Editing a nanobody against iron-regulated protein A

The starting design is a 124-residue nanobody with no reliably predicted position on its target, iron-regulated protein A (IrpA) from Synechococcus elongatus. All structures and outcomes described here come from computation, not from experiment.

Target sequence: LITNQTIQGFVDQVVVPSYVSVAAGATQLEQALQTYQQAPTAANLEAARQAWRVARDRWEQTECFAFGPADSEGFDGAMDTWPIDRQGLKTAAAQPVEQREDSRKGFHAIEELLFAATEPTLSDRQHLVILATDLTKQAQGLVTRWQQASDQPAYRSVLLSAGSTDSAYPTLNAAGTEIVQGLVDSLSEVASEKIGGPLETQEPDRFESFVSRNTLSDLRNNWTGAWNVYRGQRSDGVAAGSLQQRLQQQHPVIAQQLDQQFATARQALWAIPEPIETNLASPRGKVAVLTAQTAIAAVSDTLERQVLPLVQ

Starting nanobody sequence: EVQLVESGGGLVQPGGSLRLSCAASGFTFSSYAMGWFRQAPGQEREFVALISRSGGSTDYSDSAKGRFTISRDNAKNTVYLQMNSLKPEDTGVYFCAAKRGYSYYPTYASYDYWGQGTQVTVSS

Folding the sequences together gives this model.
Amino acid sequence: LITNQTIQGFVDQVVVPSYVSVAAGATQLEQALQTYQQAPTAANLEAARQAWRVARDRWEQTECFAFGPADSEGFDGAMDTWPIDRQGLKTAAAQPVEQREDSRKGFHAIEELLFAATEPTLSDRQHLVILATDLTKQAQGLVTRWQQASDQPAYRSVLLSAGSTDSAYPTLNAAGTEIVQGLVDSLSEVASEKIGGPLETQEPDRFESFVSRNTLSDLRNNWTGAWNVYRGQRSDGVAAGSLQQRLQQQHPVIAQQLDQQFATARQALWAIPEPIETNLASPRGKVAVLTAQTAIAAVSDTLERQVLPLVQ
Amino acid sequence: EVQLVESGGGLVQPGGSLRLSCAASGFTFSSYAMGWFRQAPGQEREFVALISRSGGSTDYSDSAKGRFTISRDNAKNTVYLQMNSLKPEDTGVYFCAAKRGYSYYPTYASYDYWGQGTQVTVSS
């Protein structure tokens, strides 16, 4: 099922461009926050908030390939830990950011200071720049770990050499297993935790991006990231050698089922009224959220039960 | 059959140390974040520590921070909790738990699997 072309497309058409896009978004957020600190106008606040949403969108498309350096070298924790320590964040301004607990930095720490009040204070604006500089450093570091060798090989090279005795992936199927498991884990987490938790408890503040009301965008970007991995590219169409194309050729019934399940999940997820945080309580909102949960779970279940055995 | 089996509990004097272990089987251990929780008699189960799938990220409750260290060995399918400077308030049953996925959150997490627990008693 998995070929060298499958792995190369995954890395070069999806993973690396996605992380480069995150780093660019983080840089733009840092610049917007520097501008806001220097000139704290309503226009510059809105530009900074929008830059956060853009960087967040790009980051959330990377969820299903957070294996490797993102996890093992702590980038995901430093960038995306939630919930944050709100009390500790307020007192952390004197603490060097690189020495902080993950709950006092990253996207959600920036979210708290940038969105929780009508207007950040002078101290908040100074702190936001520190946090955004660290976020940019982390995002750039993750790109470097995928593209450049140092003490360790570039992670691109680790995946592209799958099947050699020198790779952490001794077979093409070992690399394929990691890719498919990433899809399963990301979509399962969306259904069971990101949607399922708030839905079960009826507590809107259990939505991850409640403070900015960005959770529905996060979920839609999680779907988009998974869809891009399945198709082997970030643009419309189906990449040659992609998981989707290989399944269409070798297991057309499974491929047809997955294609339909992805489409159904997209339709359900985009039908949720915005913002998800305030619409969860309404009967219509609850039905829409439950429908999306079920549809996303179906994609994950098919990947786990029918696709994962084909690469193991 | 999924199993999480805690060990290393016991009786210890205040200021002492214990190392808890949790051996996992029946699932792909490296795909799960692992956590430790504790429960004193008559109280709700409370979060102690969490470690990401590969061990690259950790988080701790305020009461554990600075005294406890969570770690994992994916080759041995085992998660550990090193507990130093123990206090009588640390007395309780300690449970390990496994959560699938990349994102984690210590206070709102829904965990997929739980161990049966090991007793830790810190006597004054």
């Amino acid at each position: 099922l998995i070929t060298n072309q499958t792995i190369q497309g995954f890395v070069d058409q999806v993973v690396v461009p996605s992380y480069v896009s995150v780093a660019a978004g983080a840089t733009q957020l840092e610049q917007a926050l520097q501008t806001y600190q220097q000139a704290p106008t309503a226009a510059n606040l809105e530009a900074a908030r929008q830059a956060w949403r853009v960087a967040r969108d790009r980051w959330e498309q990377t969820e299903c390939f957070a294996f490797g350096p993102a996890d093992s070298e702590g980038f995901d924790g430093a960038m995306d830990t939630w919930p944050i320590d709100r009390q500790g964040l307020k007192t952390a301004a004197a603490q060097p950011v690189e020495q902080r607990e993950d709950s006092r930095k990253g996207f959600h720490a920036i979210e708290e200071l940038l969105f929780a009040a009508t207007e950040p204070t002078l101290s908040d604006r100074q702190h936001l720049v520190i946090l955004a500089t660290d976020l940019t450093k982390q995002a750039q570091g993750l790109v470097t770990r995928w593209q450049q060798a140092s003490d360790q090989p570039a992670y691109r090279s680790v995946l592209l050499s799958a099947g050699s005795t020198d790779s952490a992936y001794p077979t093409l199927n070992a690399a394929g297993t990691e890719i498919v498991q990433g899809l399963v884990d990301s979509l399962s987490e969306v259904a069971s935790e990101k949607i399922g938790g708030p839905l079960e408890t009826q507590e809107p503040d259990r939505f991850e991006s409640f403070v900015s009301r960005n959770t529905l965008s996060d979920l839609r970007n999680n779907w988009t990231g998974a869809w891009n991995v399945y198709r082997g590219q970030r643009s419309d169409g189906v990449a040659a050698g992609s998981l989707q194309q290989r399944l269409q050729q070798q297991h057309p019934v499974i491929a047809q089922q997955l294609d339909q399940q992805f489409a159904t999940a997209r339709q359900a997820l985009w039908a949720i009224p915005e913002p998800i945080e305030t619409n969860l309580a309404s009967p219509r909102g609850k039905v829409a959220v439950l429908t999306a949960q079920t549809a996303i779970a179906a994609v994950s279940d098919t990947l786990e039960r029918q696709v994962l055995p084909l690469v193991q | 059959e999924v199993q999480l089996v805690e060990s290393g509990g016991g009786l210890v004097q205040p200021g002492g140390s214990l190392r808890l272990s949790c051996a996992a089987s029946g699932f792909t251990f490296s795909s799960y974040a692992m956590g430790w929780f504790r429960q004193a008699p008559g109280q709700e189960r409370e979060f102690v520590a969490l470690i990401s799938r590969s061990g690259g990220s950790t988080d701790y409750s305020d009461s554990a921070k600075g005294r406890f260290t969570i770690s994992r060995d994916n080759a041995k399918n085992t998660v550990y909790l090193q507990m130093n400077s123990l206090k009588p308030e640390d007395t309780g049953v300690y449970f390990c738990a496994a959560k699938r996925g990349y994102s984690y959150y210590p206070t709102y997490a829904s965990y997929d699997y739980w161990g049966q627990g090991t007793q830790v008693t810190v006597s004054s």

Residues are numbered sequentially along each chain, not by an antibody scheme. Every edit is made to the nanobody, in its binding loops CDR1, CDR2 and CDR3. Each trial is compared with the parent, the best design so far.

Trial 1 makes Y104W/Y108S in CDR3, where neither tyrosine has a defined partner. The pair is predicted to be damaging, so the starting design remains the parent. The variant cannot be placed reliably either, leaving no contacts to explain the result.

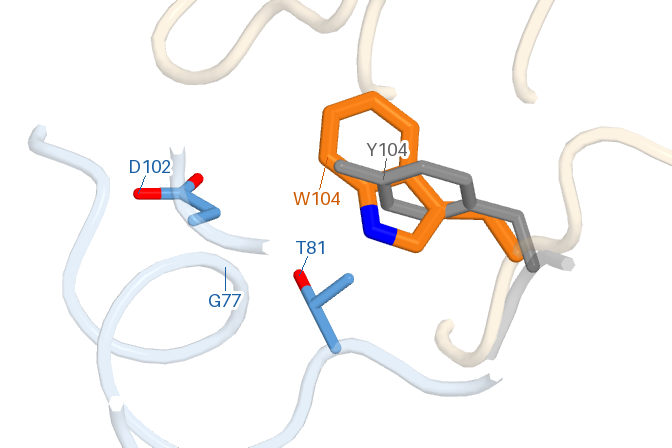
Y104W beside target G77, T81 and D102, with the old side chain gray, the new one orange and target residues blue. Here and below, any dashes link polar atoms that lie close in one sampled model; a bond that most other predictions lack is treated as absent in the text.

Trial 2 edits all three loops with S31Y/S54W/Y108P, again at positions without defined contacts. This is predicted to be advantageous and becomes the parent. The nanobody now settles into place: Y31 rests against target T177 and Q181, while W54 covers target G68, D71 and S72 and forms a backbone hydrogen bond to D71. P108 makes no consistent contact. The added aromatic surface may help anchor the loops, although no edit is isolated.

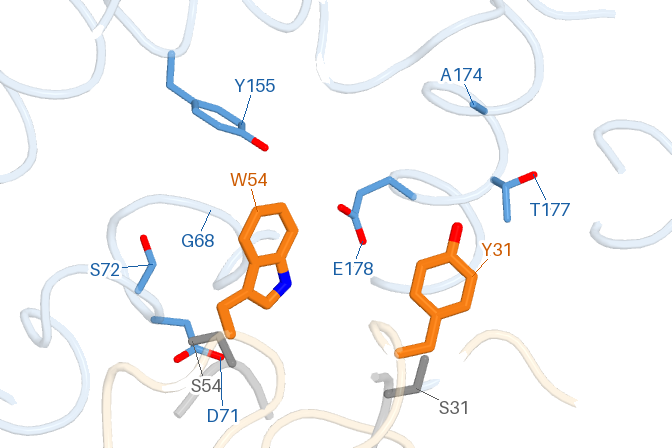
S54W and S31Y near target G68, D71, S72, T177 and E178.

Trial 3, Y31S/W54S/S57Y, removes both rings from those patches and enlarges S57, which only grazes target D71, G77 and D102. The prediction is severely damaging, and the parent stays. The nanobody no longer has a dependable position, perhaps because it loses aromatic packing, perhaps because Y57 does not fit.

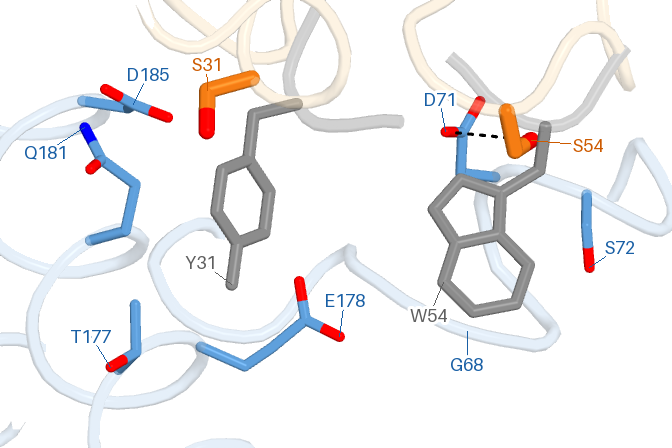
W54S and Y31S near target G68, D71, S72, T177 and Q181.

Trial 4 makes W54H/K99H. In the parent, W54 covers target G68, D71 and S72, and K99 in CDR3 forms a salt bridge with target E193. The edits are predicted to be tolerated, with no clear change, and are not kept. H54 retains the D71 and S72 contacts, including the backbone bond, while H99 lies against E193 without a salt bridge. Nanobody R53 switches its salt bridge from target E178 to D185, so gains and losses may cancel.

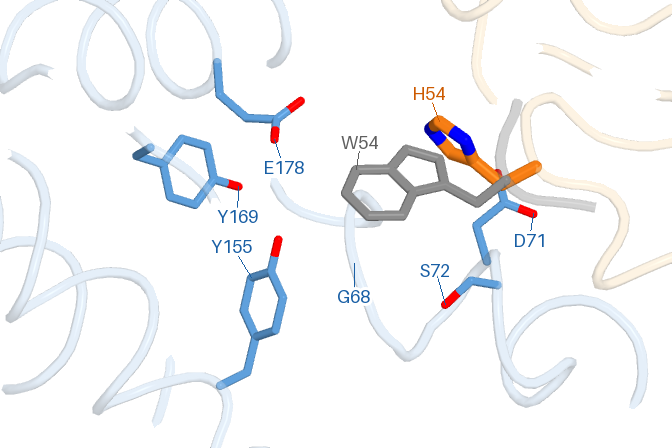
W54H near target G68, D71, S72 and E178.

Trial 5 is W54S/Y102W/S103K. Besides W54 on the target's D71 patch, it changes two CDR3 residues: Y102, nestled against target C64, A66, F67, G182 and D185, and S103, hydrogen-bonded to target E189. The combination is predicted to be damaging and is dropped. No reliable placement remains. Tryptophan may be too bulky for the space around Y102, but the three effects cannot be separated.

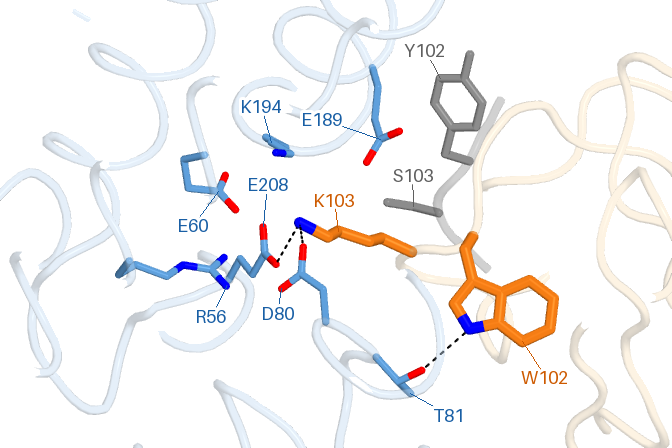
Y102W and S103K, with the old nanobody laid onto the new pose, near target D80, E189 and E208.

Trial 6, W54Y/S103K, revisits the tryptophan over target D71 and the serine bonded to target E189. A slight advantage is predicted, and both edits carry forward. Y54 touches target F67, D71 and S72 and keeps the backbone bond. K103 forms salt bridges with target D80 and E208 and a hydrogen bond to the D80 backbone. A long, positive side chain plausibly suits this acidic area, though either edit could supply the gain.

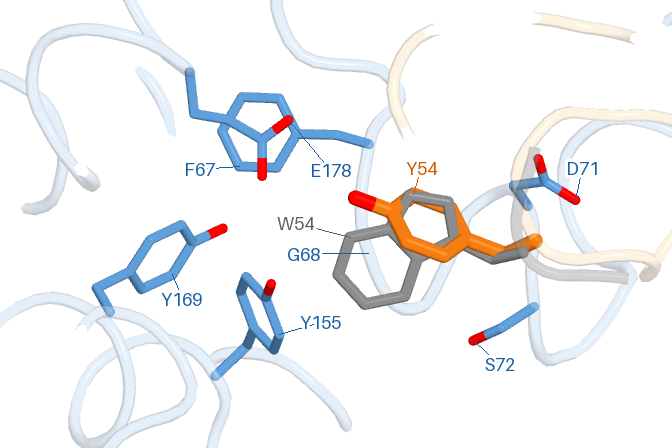
W54Y near target F67, G68, D71 and S72.

Trial 7 makes Y31Q/S52N. Y31 now lies along target T177, E178 and Q181, and S52 in CDR2 hydrogen-bonds to target D71. These edits are predicted to be highly damaging, leaving the parent in place. The variant's position becomes uncertain. Glutamine may be a poor substitute for a flat ring against the helix, or asparagine may upset the close fit at D71.

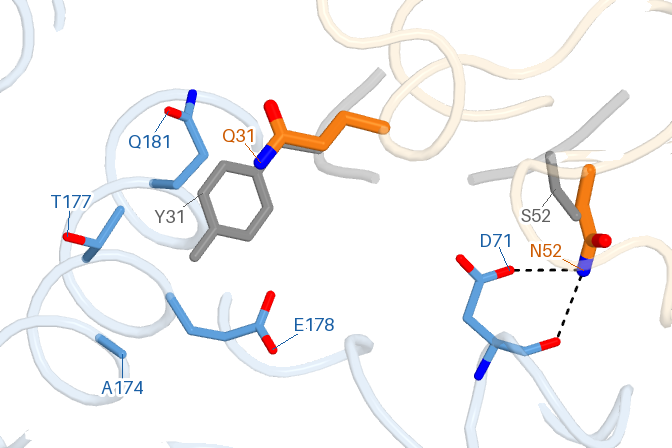
Y31Q and S52N near target D71, T177, E178 and Q181.

Trial 8 is Y54H/T107Y. Y54 touches target F67, D71 and S72, whereas T107 in CDR3 has no regular partner. The pair is predicted to be strongly advantageous and gives the next parent. H54 holds on to D71 and S72, and Y107 reaches target R206. Aromatic rings pack well against arginine, and this new contact is the likelier cause, since histidine at 54 brings no evident gain in trial 4.

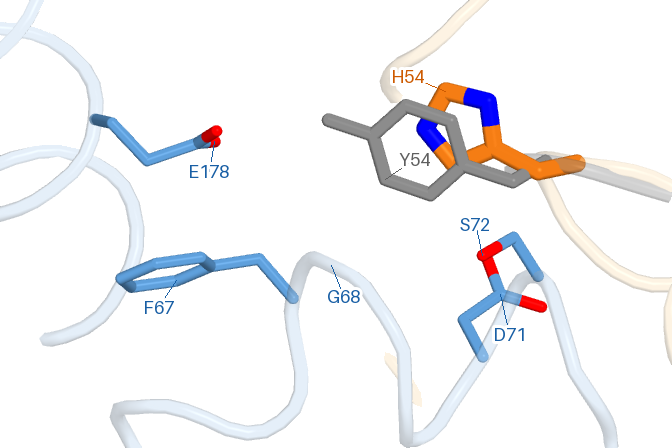
Y54H near target F67, G68, D71 and S72.

Trial 9, S30D/H54R, changes a CDR1 serine with no lasting contact and the histidine on target D71 and S72. Predicted to be slightly advantageous, both edits are kept. D30 also finds no steady partner. R54 preserves the histidine's contacts and adds a salt bridge to target E178, while nanobody R53 gains one to target D185. Better charge pairing may account for the small gain.

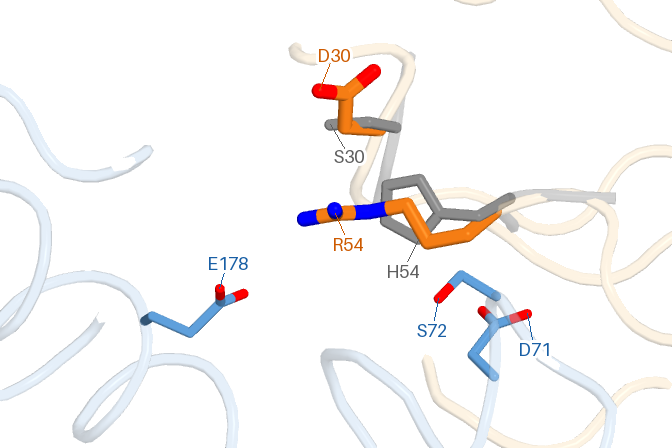
H54R and S30D, shown with target D71, S72 and E178.

Trial 10 makes Y102S/Y105S/Y107S in CDR3. Y102 sits among target E63, C64, A66, F67 and G182, hydrogen-bonding to the C64 backbone. Y105 lies against target W82, E189 and E193, hydrogen-bonding to E189, and Y107 meets target R206. The change is predicted to be severely damaging and is discarded. The nanobody loses its defined placement, which suggests that these rings together supply packing that serines cannot.

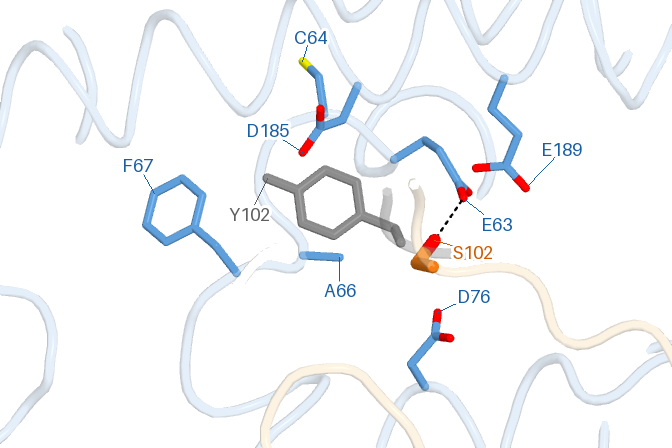
Y102S near target E63, C64, A66 and F67.

Trial 11 is the single edit Y31W, at a tyrosine that now touches only target Q181. It is predicted to be mildly advantageous and joins the parent. W31 spans target E178 and Q181, probably because its larger ring system covers more of the helix. Meanwhile, nanobody K103 trades its salt bridge with target E208 for one with D76.

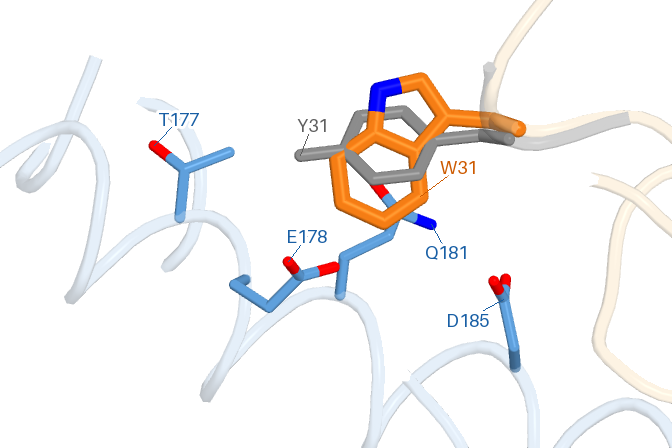
Y31W near target T177, E178, Q181 and D185.

Trial 12, Y105I/Y107W, replaces the tyrosine on target W82, E189 and E193 and the one on target R206. The predicted effect is damaging, so neither edit is kept. W107 touches both W82 and R206, but I105 merely brushes W82 and E193 and loses the hydrogen bond to E189. Nanobody Y102 also loses its bond to the target C64 backbone. Isoleucine, shorter and without a hydroxyl, is the likely problem.

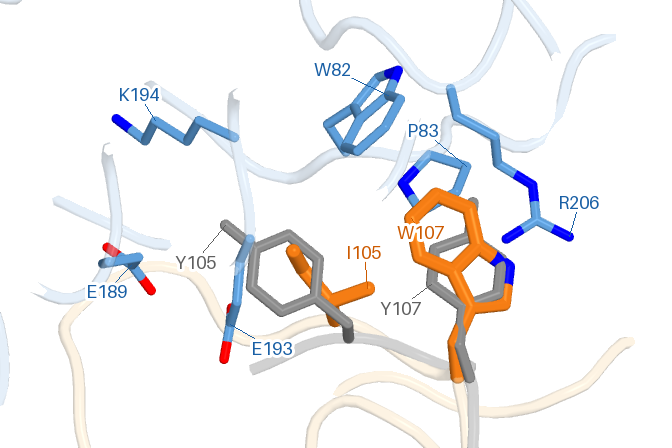
Y105I and Y107W near target W82, E189, E193 and R206.

Trial 13 makes W31Y/Y107W, where W31 lies on target E178 and Q181 and Y107 on target R206. The pair is predicted to be tolerated but neutral, and the parent stands. Y31 touches only Q181, while W107 spreads over target W82, P83 and R206. That broader contact may offset the reversal of trial 11, which also points to Y105I as the trouble in trial 12.

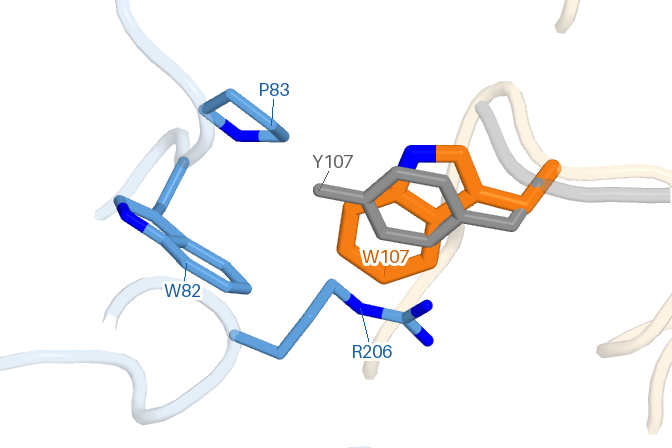
Y107W near target W82, P83 and R206.

Trial 14 is R54K/G101Y. In this parent R54 contacts target D71 and S72, and G101 in CDR3 just skims target D185. The edits are predicted to be very damaging and are set aside. K54 keeps those contacts, and Y101 meets target D185, S188, E189 and E193, hydrogen-bonding to S188. However, nanobody R53 and K99 lose their salt bridges to target E178 and E189 respectively, and nanobody K103 ends up near the target's positive R56. Replacing glycine with a ring probably displaces its neighbours, costing more than the added contacts return.

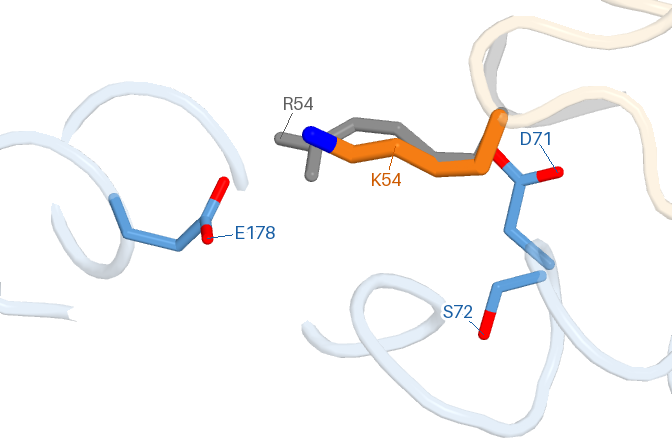
R54K near target D71, S72 and E178.

Trial 15 makes R54S/T58K/Y107W. R54 rests on target D71 and S72, T58 in CDR2 scarcely reaches target D102, and Y107 leans on target R206. The set is predicted to be advantageous and is adopted. S54 keeps the backbone bond and adds hydrogen bonds to D71 and the S72 backbone. W107 again covers target W82, P83 and R206, while K58 has no stable partner. The new bonds and wider packing are plausible contributors. Evidently serine can work at 54 in this setting, so the losses in trials 3 and 5 may stem from the accompanying edits.

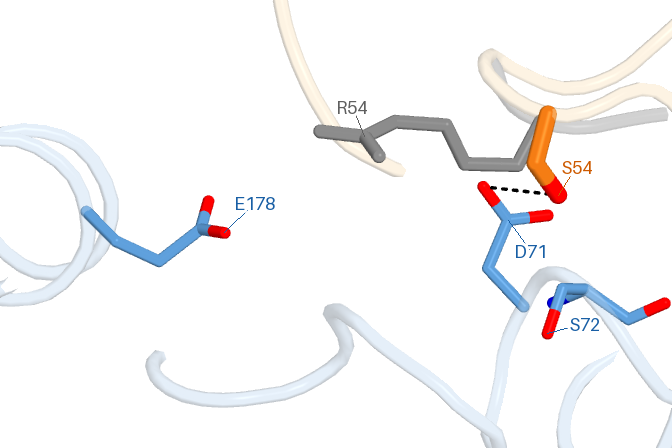
R54S near target D71, S72 and E178.

This design is the best overall, and its net edits, S30D/S31W/T58K/S103K/T107W/Y108P, are together predicted to be strongly advantageous over the start.

Final nanobody sequence: EVQLVESGGGLVQPGGSLRLSCAASGFTFDWYAMGWFRQAPGQEREFVALISRSGGSKDYSDSAKGRFTISRDNAKNTVYLQMNSLKPEDTGVYFCAAKRGYKYYPWPASYDYWGQGTQVTVSS

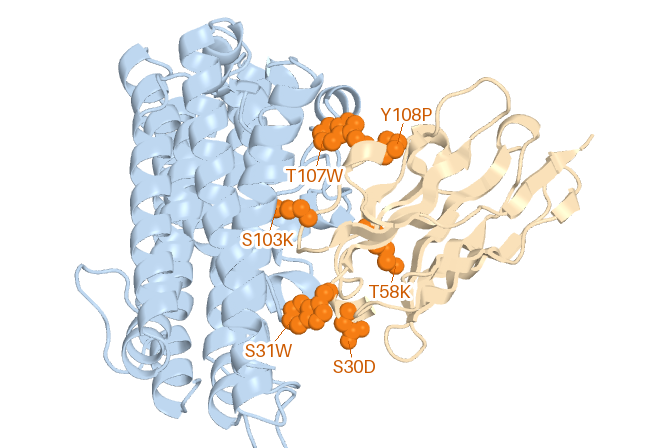
The whole final complex, with the target pale blue, the nanobody pale orange and side chains that differ from the start as orange spheres.

Against this acidic site, the predictions favor aromatic packing surrounded by positive charge. The preferred rings are nanobody W31 on the target helix at T177, E178 and Q181, Y102 beside target C64, A66 and F67, Y105 against target W82, E189 and E193, and W107 across target W82, P83 and R206. The modelled salt bridges join nanobody R53 to target E178, K99 to E189, R100 to D185 and E304, K103 to D76 and D80, and framework K65 to D85 and E101.

Around target D71, the predictions favor hydrogen bonding, supplied by nanobody S52 and S54. Position 54 accepts varied side chains, probably because its backbone makes the recurring bond. They disfavor stripping the CDR3 rings, and they disfavor combinations that remove the ring at 31, put isoleucine at 105, or enlarge S52, S57, G101 or Y102, although none of these edits is tested alone.